The target is a PIN domain-containing protein.

Target sequence: MSRFTVVFDACCLYPAPLRDFLMELTTAELFRAKWTWAIHEEWTRNLLHNRPDLTREAVKRTCALMNRAAPDCLVEGYEHLIPVVELPDADDRHVLAAAIHARADAIVTFNLKDFPAAELGKFNVEAIHPDDFISYQFDLHEPAVVIAAQRCLHISAESTQRERRKAPGQNGESAQPFR

Starting minibinder sequence: MSWSELSEEEQEEFLDEMEELIEALADSADSVLSRDPDDADADEVVAIGHAMSDSGYALFMVAIGGHYYALLVRGPDPETFERLRSLIRRLRRR

A model of the two together, with the target as the first chain:
């Protein structure tokens, strides 16, 4: 068992900053990331509902890029396990079923109460909050996580603040008039 | 409790406290490796809190109330980090 295997719940993929950072960590090969088309459908449906300016084509392209960046990420053939599991919300059962089928060690989710340890423990799966998952990656792979974070934030900064300096105490230049 | 349940004054007070803690965190750190303010086009709350290792890196990312804050530092004050994390966690609902 050379790498930890996780399933990302839709709630962790919905917010772009977290999704982008988790993908940087995934491409750094610190762990094996897993998801399903059902997970993709859930977070993208919510995104399109809340952002009508986004197109289905653009969102589907994002999913395709995520799948290509993480080979072997897609879990298929788990649906027969859905009736086997019990969770407080029946609509979450597909996530646990996918985790069991993929032999994942954990489900990364904000919704810890929806994945009680008593139920997940039956299948040797745990639920981990994204903050704790990232802290774990820092403890295990600090240089790689720092690089991934810098790349994630640098990409965001280039889209909005290309002309600004990032490091404090490095600014010896006069400020330009702000538009 | 959610962001939308706060009054406009309560929201402003929350952002002011959060921004003061973010600045205090950056000021206490040995170095700031990356820092991004940006506009978020969503009413969402996403926080990434993390434990500081013996080598002392901290990452903070949150989108809230149309704002996005990100900070990557080395050597921050751990008490300031915990105050910031605790503040954000008062809004998150599981």
């Amino acid at each position: 068992m050379s790498r930890f295997t996780v399933v990302f719940d839709a709630c962790c993929l919905y917010p772009a900053p977290l999704r982008d950072f988790l993908m940087e960590l995934t491409t750094a090969e610190l762990f094996r990331a897993k998801w399903t088309w059902a997970i993709h459908e859930e977070w993208t449906r919510n995104l399109l509902h809340n952002r009508p300016d986004l197109t289905r084509e653009a969102v589907k392209r994002t999913c395709a890029l995520m799948n290509r960046a993480a080979p072997d990420c897609l879990v298929e053939g788990y649906e027969h396990l859905i009736p086997v599991v019990e969770l407080p919300d029946a609509d979450d059962r597909h996530v646990l079923a996918a985790a069991i089928h993929a032999r994942a060690d954990a489900i990364v989710t904000f919704n810890l109460k929806d994945f009680p340890a008593a139920e997940l423990g039956k299948f040797n799966v745990e639920a981990i909050h994204p903050d704790d998952f990232i802290s774990y990656q820092f403890d295990l792979h600090e240089p790689a996580v720092v690089i991934a974070a810098q790349r994630c934030l640098h990409i965001s900064a280039e889209s909005t603040q290309r002309e600004r300096r990032k490091a404090p105490g490095q600014n010896g230049e006069s400020a330009q008039p702000f538009r | 409790m959610s962001w939308s349940e706060l009054s406009e004054e309560e929201q402003e007070e929350f952002l002011d406290e959060m921004e003061e803690l973010i600045e205090a965190l950056a000021d206490s750190a040995d170095s700031v490796l990356s820092r991004d303010p940006d506009d978020a086009d969503a009413d969402e709350v996403v926080a990434i809190g993390h434990a500081m290792s013996d080598s002392g890196y901290a990452l903070f990312m949150v989108a809230i109330g149309g704002h996005y804050y990100a900070l990557l530092v080395r050597g921050p004050d751990p008490e300031t980090f915990e105050r910031l994390r605790s503040l954000i966690r008062r809004l998150r609902r599981r």

All structures and outcomes below are computed predictions, and none has been tested by experiment.

The first candidate made two changes to the binder, R35E in strand 1 and L72R in strand 4. R35 had no lasting contact with the target, while L72 rested against target A149. The result was a large loss of predicted affinity, with no reliable bound pose. Putting a charge into a nonpolar contact may have been costly, although the charge reversal at 35 could also have contributed.

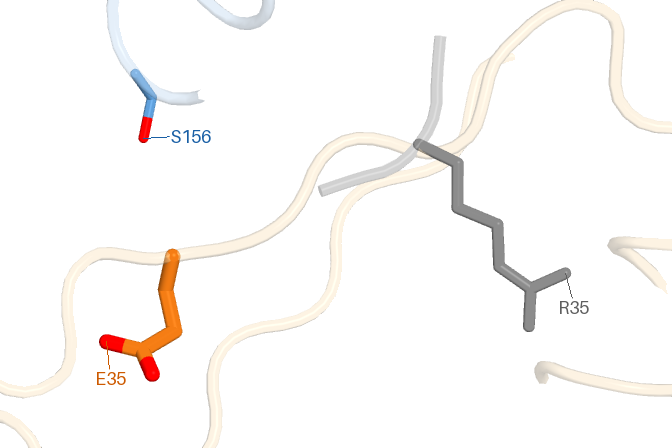
R35E near target S156, overlaid on the earlier pose, with the old side chain gray, the new one orange and target residues blue. In every panel, a dashed line is a polar contact in that particular model; the text counts only contacts that most of the models share.

Next came P37N in strand 1, with H50Q and A51I in a loop. P37 made no regular contact, H50 grazed target D131, S135 and F138, and A51 brushed S135. With these changes in place, predicted binding was about the same as for the running best, which was retained. I51 reached target F138, but N37 and Q50 found no partners, and as the pose shifted, binder L72 left target A149. The gain and loss may have offset each other.

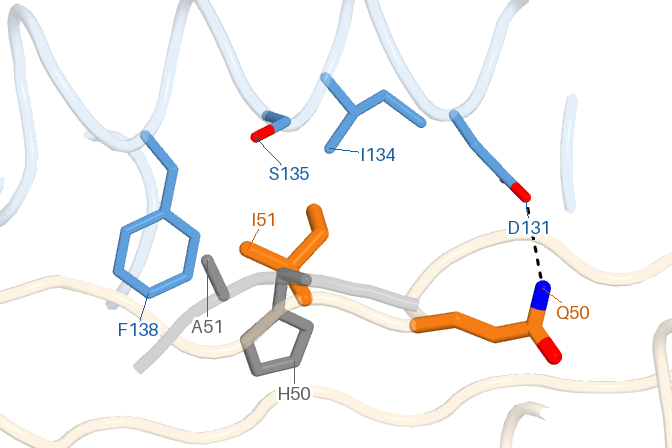
A51I and H50Q by target D131, I134, S135 and F138, with the old binder overlaid on the new pose.

The following candidate paired I48N with L72Y. I48, in strand 2, lay against target L18 and I134 and made a backbone hydrogen bond to D131, while L72 met target A149. Modelled binding came out far weaker than for the running best, and the binder could not be placed with confidence. Asparagine probably suited the hydrophobic patch poorly, and tyrosine may have been too bulky at 72.

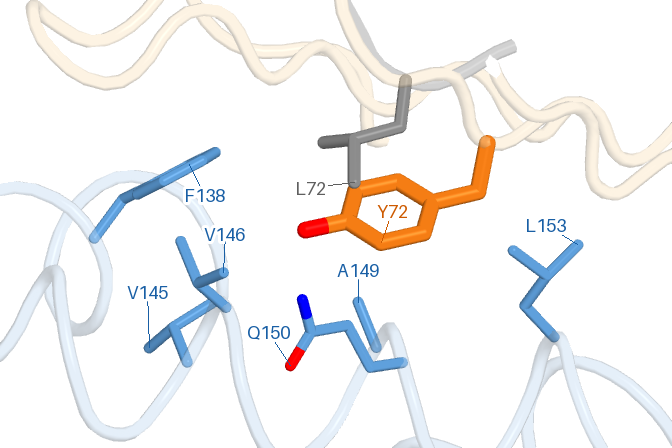
L72Y among target F138, V146, A149, Q150 and L153.

V46W, Y68F and R94Q were tried together. V46, in strand 2, touched target P15 and L18; Y68, in strand 4, touched P17; and the terminal R94 had no regular partner. For predicted binding, the set was beneficial, and it became the running best. W46 kept both contacts and added target F110, F68 stayed on P17, and Q94 grazed K113. In the adjusted pose, binder I48 gained contact with target P130 and D131, and binder H50 hydrogen-bonded to S135. The large indole plausibly filled the nonpolar site more completely than valine, though its effect was not isolated.

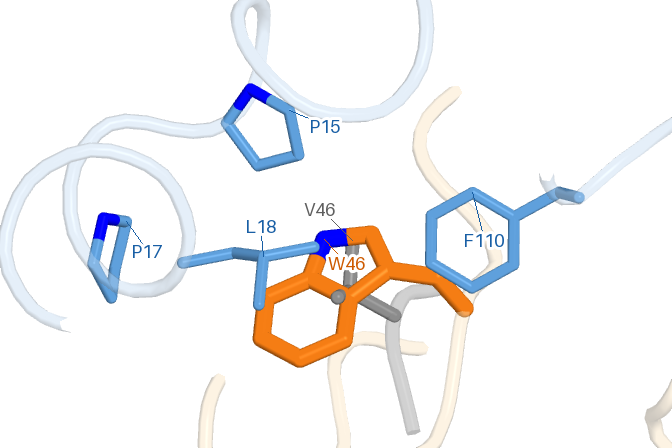
V46W beside target P15, P17, L18 and F110.

The next candidate carried S34Y, W46V and S55D. In the running best, S34 in strand 1 had no persistent contact, W46 covered target P15, L18 and F110, and the loop residue S55 hydrogen-bonded to target E142. Predicted affinity fell sharply. Y34 reached target S156 and T160, but V46 only skimmed F110, D55 lost the hydrogen bond, and binder H50 let go of target S135. Both the smaller side chain at 46 and an acid placed near E142 were likely liabilities.

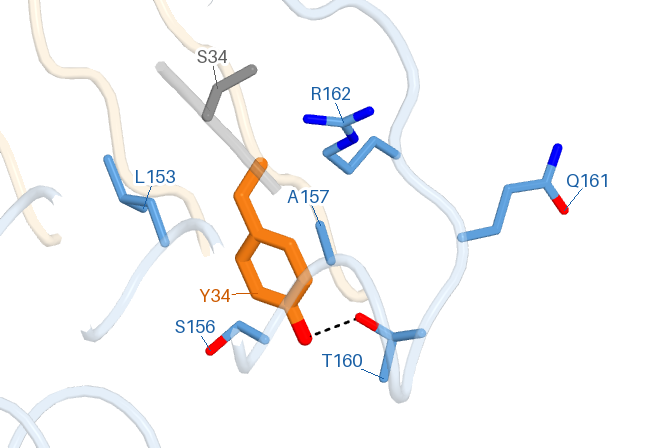
S34Y near target L153, S156, T160 and R162, with the old binder overlaid on the new pose.

S31E and P37E replaced two strand 1 residues, neither in sustained contact with the target. With both in place, predicted binding was stronger than for the running best, and they were carried forward. Neither glutamate formed a stable contact in this model. The pose moved, bringing binder E44 against target Y14 and breaking the bond from binder H50 to target S135. The contacts did not clearly explain the gain.

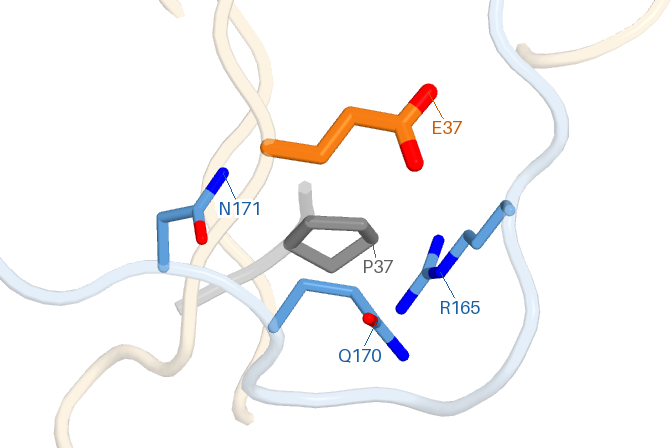
P37E near target R165, Q170 and N171.

E37I was then combined with L59V. E37 had no fixed partner, whereas L59, in strand 3, lay against target F21, F138 and A149. Computed binding came out much weaker than for the running best. I37 made no lasting contact, and V59 retained only F138. The shifted binder gained some contacts, including a salt bridge from R92 to target D131, but its S53 lost a hydrogen bond to target E142. Valine was probably too short to span the hydrophobic surface that leucine had covered.

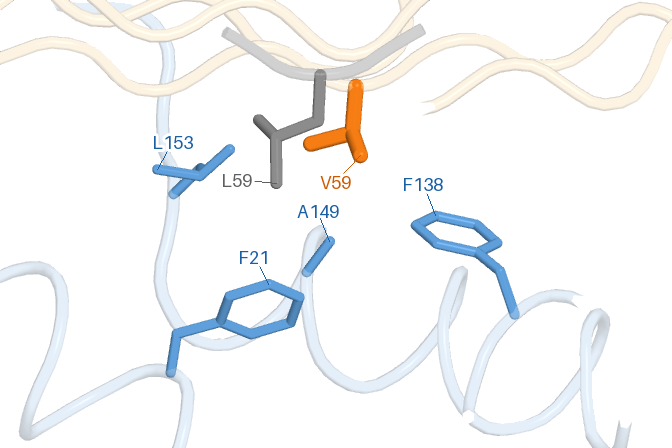
L59V with target F21, F138, A149 and L153.

Another candidate joined E31W to M61V. E31 had no regular contact, and M61, in strand 3, rested on target P17 and F21. For predicted binding, the pair was very harmful. W31 only grazed target R165, and V61 lost both of methionine's partners. The pose changed, with binder L33 meeting target L153 while binder S34 and A70 left it. A short, branched side chain apparently could not match methionine's reach.

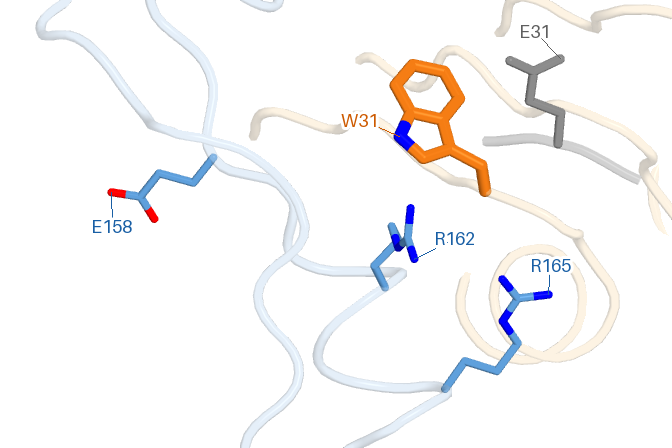
E31W near target E158, R162 and R165.

Y57V and R93E followed. Y57, in strand 3, contacted target F138, E142 and V146, while R93, near the C terminus, had no steady partner. This variant gave a gain in predicted affinity and became the running best. V57 kept F138 and E142, and E93 remained unengaged. Binder L33 exchanged its packing against target Q150 for a backbone hydrogen bond, binder R92 formed a salt bridge with target D131, and binder L59 left target A149. Removing the ring may have let the sheet settle differently, but R93E could share the credit.

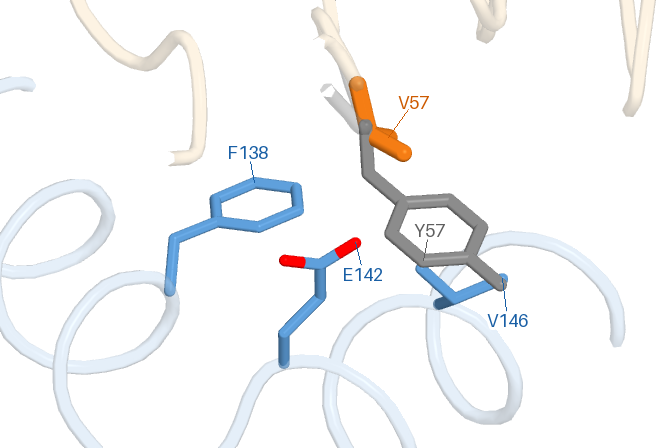
Y57V beside target F138, E142 and V146.

The next changes were S34N, Y69D and L72Y. S34 now lay against target Q150 and L153, Y69 in strand 4 had no consistent target contact, and L72 lightly touched target F138, V146, A149 and Q150. With these in place, predicted binding was far weaker than for the running best, and no dependable pose emerged. Tyrosine at 72 was again suspect, although aspartate, a poor strand former, might have destabilized the binder's own sheet at 69.

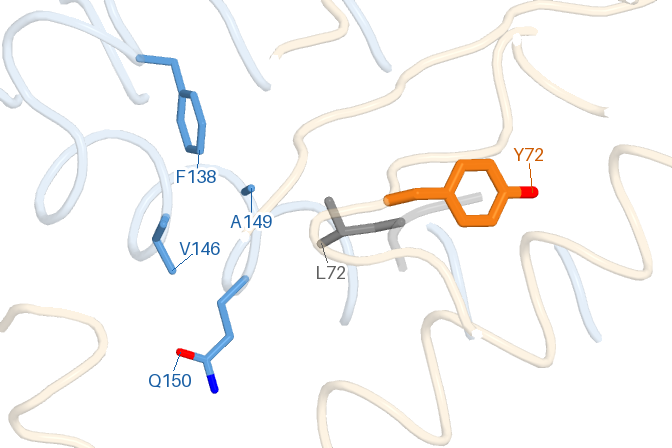
L72Y among target F138, V146, A149 and Q150.

A26E, D38E and W46Q were made together. A26, in helix 1, had no regular contact. D38, in strand 1, ran along target G169, Q170 and N171 and hydrogen-bonded to the N171 backbone, while W46 covered target P15, L18 and F110. Modelled binding came out far weaker than for the running best. E26 gained a backbone hydrogen bond to target R164, but E38 lost the loop contacts, Q46 lost L18, and binder D41 and E44 left target Y14. The loop may have favored the shorter acid, and glutamine offered much less nonpolar surface than tryptophan.

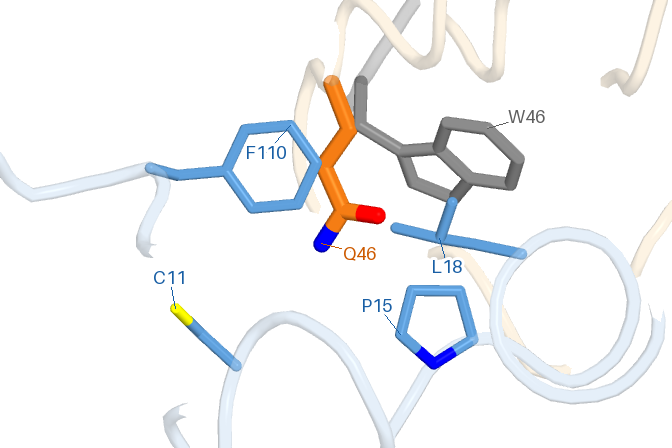
W46Q with target C11, P15, L18 and F110.

D36I in strand 1 was paired with A70G in strand 4. D36 touched target N171, and A70 touched target L153. The pair was very harmful to predicted binding and left the binder's placement uncertain. Glycine removed the methyl group that had met L153 and may have loosened the strand, while isoleucine may have suited the polar N171 poorly.

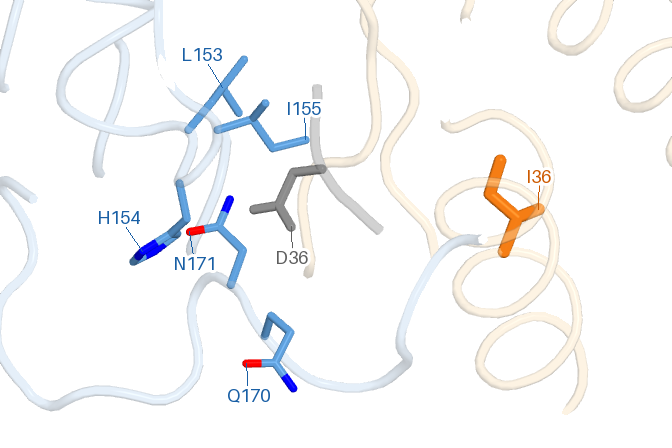
D36I near target L153, I155, Q170 and N171, overlaid on the earlier pose.

The candidate after that contained I48N, V57K and R92T. I48 sat against target P130, D131 and I134, and V57 against F138 and E142. R92, in helix 2, touched target H129 and formed salt bridges with D131 and D132. Predicted affinity dropped steeply, and no trustworthy pose was found. Two hydrophobic side chains had become polar or charged, and a charge complementing the acidic patch had gone, so any of the changes could have been responsible.

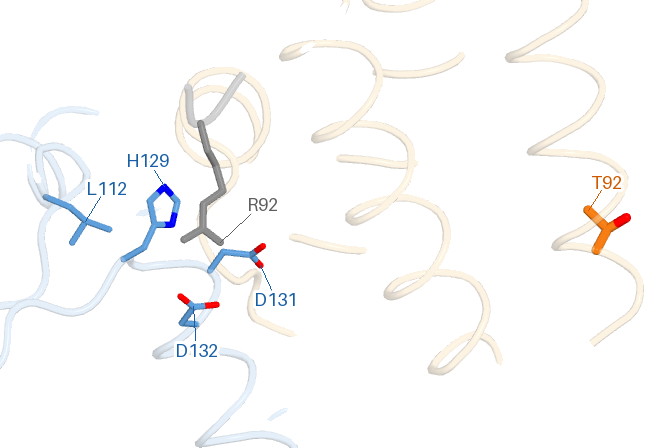
R92T near target L112, H129, D131 and D132, overlaid on the earlier pose.

E37S was tested with W46V. In the running best, E37 formed a salt bridge with target K166, and W46 contacted target P15, L18 and F110. With both changes in place, predicted binding was much weaker. S37 lost the salt bridge, and V46 held only P15. Binder D41 and E44 also left target Y14, and binder I48 left P130. This again suggested a need for bulk at 46, though the lost charge pair may have mattered too.

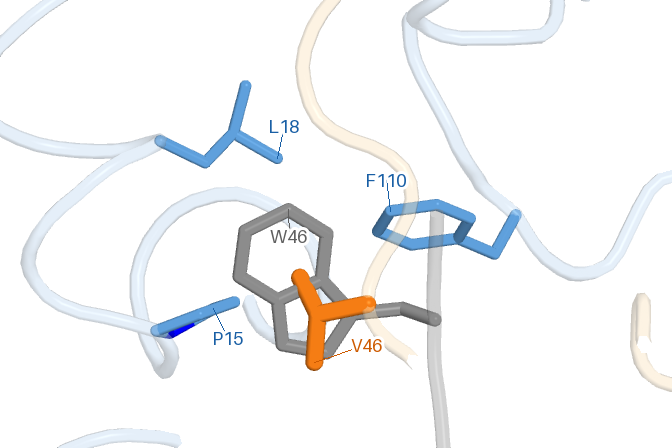
W46V beside target P15, L18 and F110.

L33M and L72F came next. L33, in strand 1, made a backbone hydrogen bond to target Q150, and L72 skimmed target F138, V146, A149 and Q150. Computed binding came out far weaker than for the running best. M33 lay against target Q150, L153 and H154, and F72 against V146 and A149. However, binder S34 and A70 lost target L153, and binder V57 lost E142. The new side chains may have made their own contacts by displacing their neighbors.

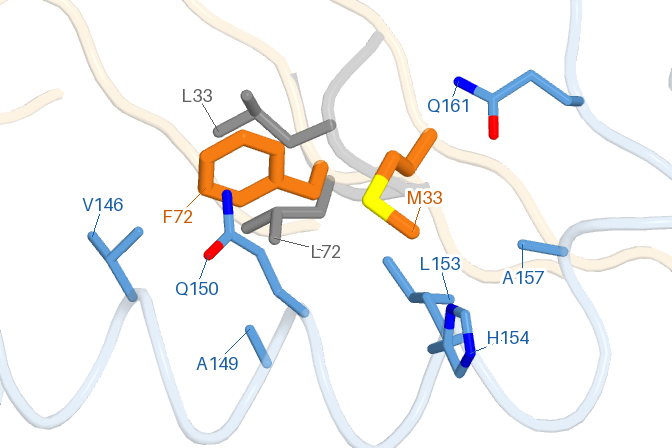
L33M and L72F along target V146, A149, Q150, L153 and H154.

E37M was combined with I48L. E37 paired with target K166, and I48 contacted target P130, D131 and I134. For predicted binding, the combination was harmful. M37 merely brushed target E163 and R165, L48 lost I134, and binder H50 lost its backbone hydrogen bond to target D131. Leucine preserved the hydrophobic character, but its different branching may have fitted less well, and methionine could not replace the salt bridge.

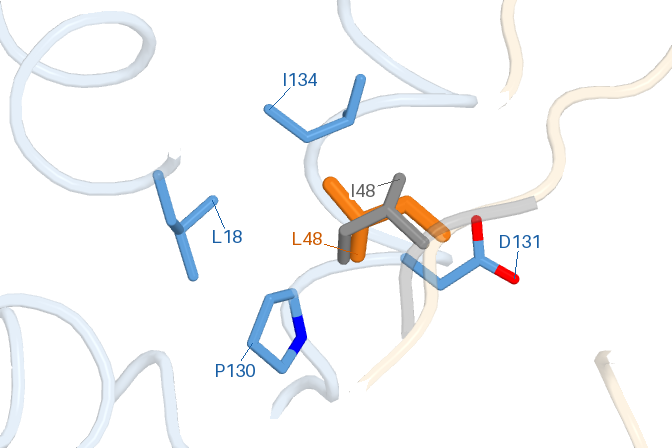
I48L with target L18, P130, D131 and I134.

Another candidate introduced D41Y and A70M. The loop residue D41 hydrogen-bonded to target Y14, and A70 touched target L153. The variant showed a loss of predicted affinity. Y41 lay against target N50 and R51 instead, hydrogen-bonding to R51, while M70 still met L153. The new loop contacts may not have made up for leaving Y14, or methionine may have crowded its site.

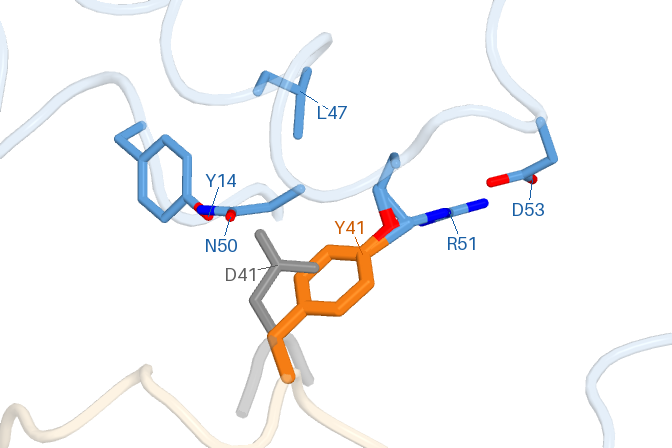
D41Y near target Y14, N50, R51 and D53.

E37D was paired with R74E. E37 formed its salt bridge with target K166, and R74, in strand 4, grazed target E142. With these in place, predicted binding was far weaker than for the running best. D37 had no lasting partner, and E74 lay against target F178. Binder L33 lost its hydrogen bond to target Q150, S34 left target L153, and V57 left target E142. Aspartate may have been too short to reach K166, and E74 may have been repelled by E142.

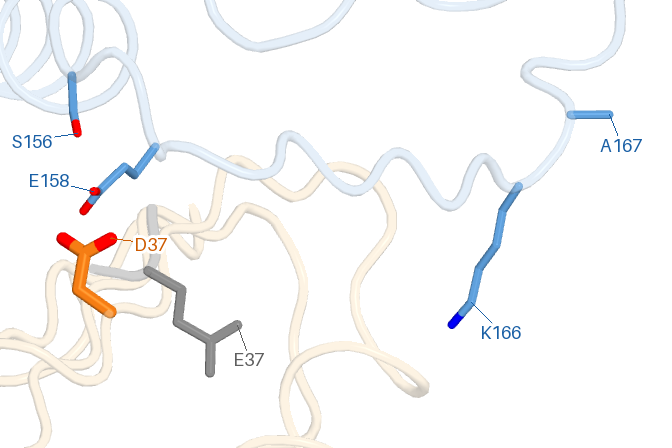
E37D near target S156, E158, K166 and A167.

The best design overall carried S31E, P37E, V46W, Y57V, Y68F, R93E and R94Q. It was predicted to bind far better than the starting design, with a confidently modelled interface.

Final sequence: MSWSELSEEEQEEFLDEMEELIEALADSADEVLSRDEDDADADEVWAIGHAMSDSGVALFMVAIGGHFYALLVRGPDPETFERLRSLIRRLREQ

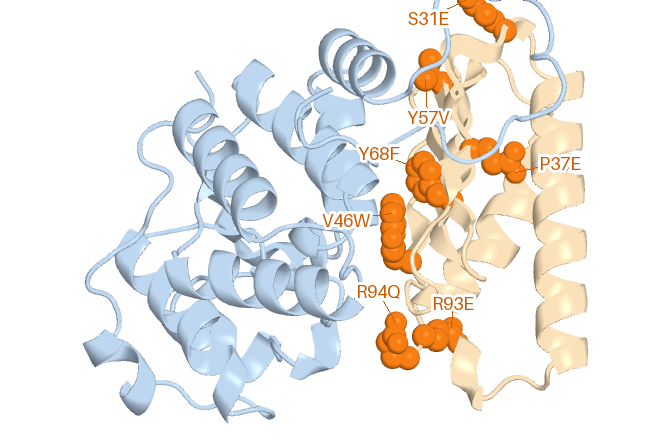
The final complex, with the target pale blue, the binder pale orange and side chains that differ from the start as orange spheres.

For this target, the predictions favor a binder sheet with well-fitted hydrophobic side chains: tryptophan at 46 against target P15, L18 and F110; isoleucine at 48 against P130 and I134; leucine at 59 against F21 and F138; and methionine at 61 against P17 and F21. Phenylalanine at 68 also meets target P17, while compact residues suffice elsewhere, with valine at 57 by F138, and serine at 34 and alanine at 70 by L153.

Around this core, the models favor matched polar groups. Binder R89 and R92 complement the acidic patch at target D131 and D132, and binder S53 and S55 hydrogen-bond to target E142. Binder E37, D38 and D41 engage target K166, the N171 backbone and Y14, respectively.

The predictions argue against smaller side chains at 46, 59 and 61, polar ones at 48, aromatic or charged ones at 72, acids near target E142, and altering the length of the acids at 37 and 38. Because every candidate combined changes, each of these preferences remains an inference.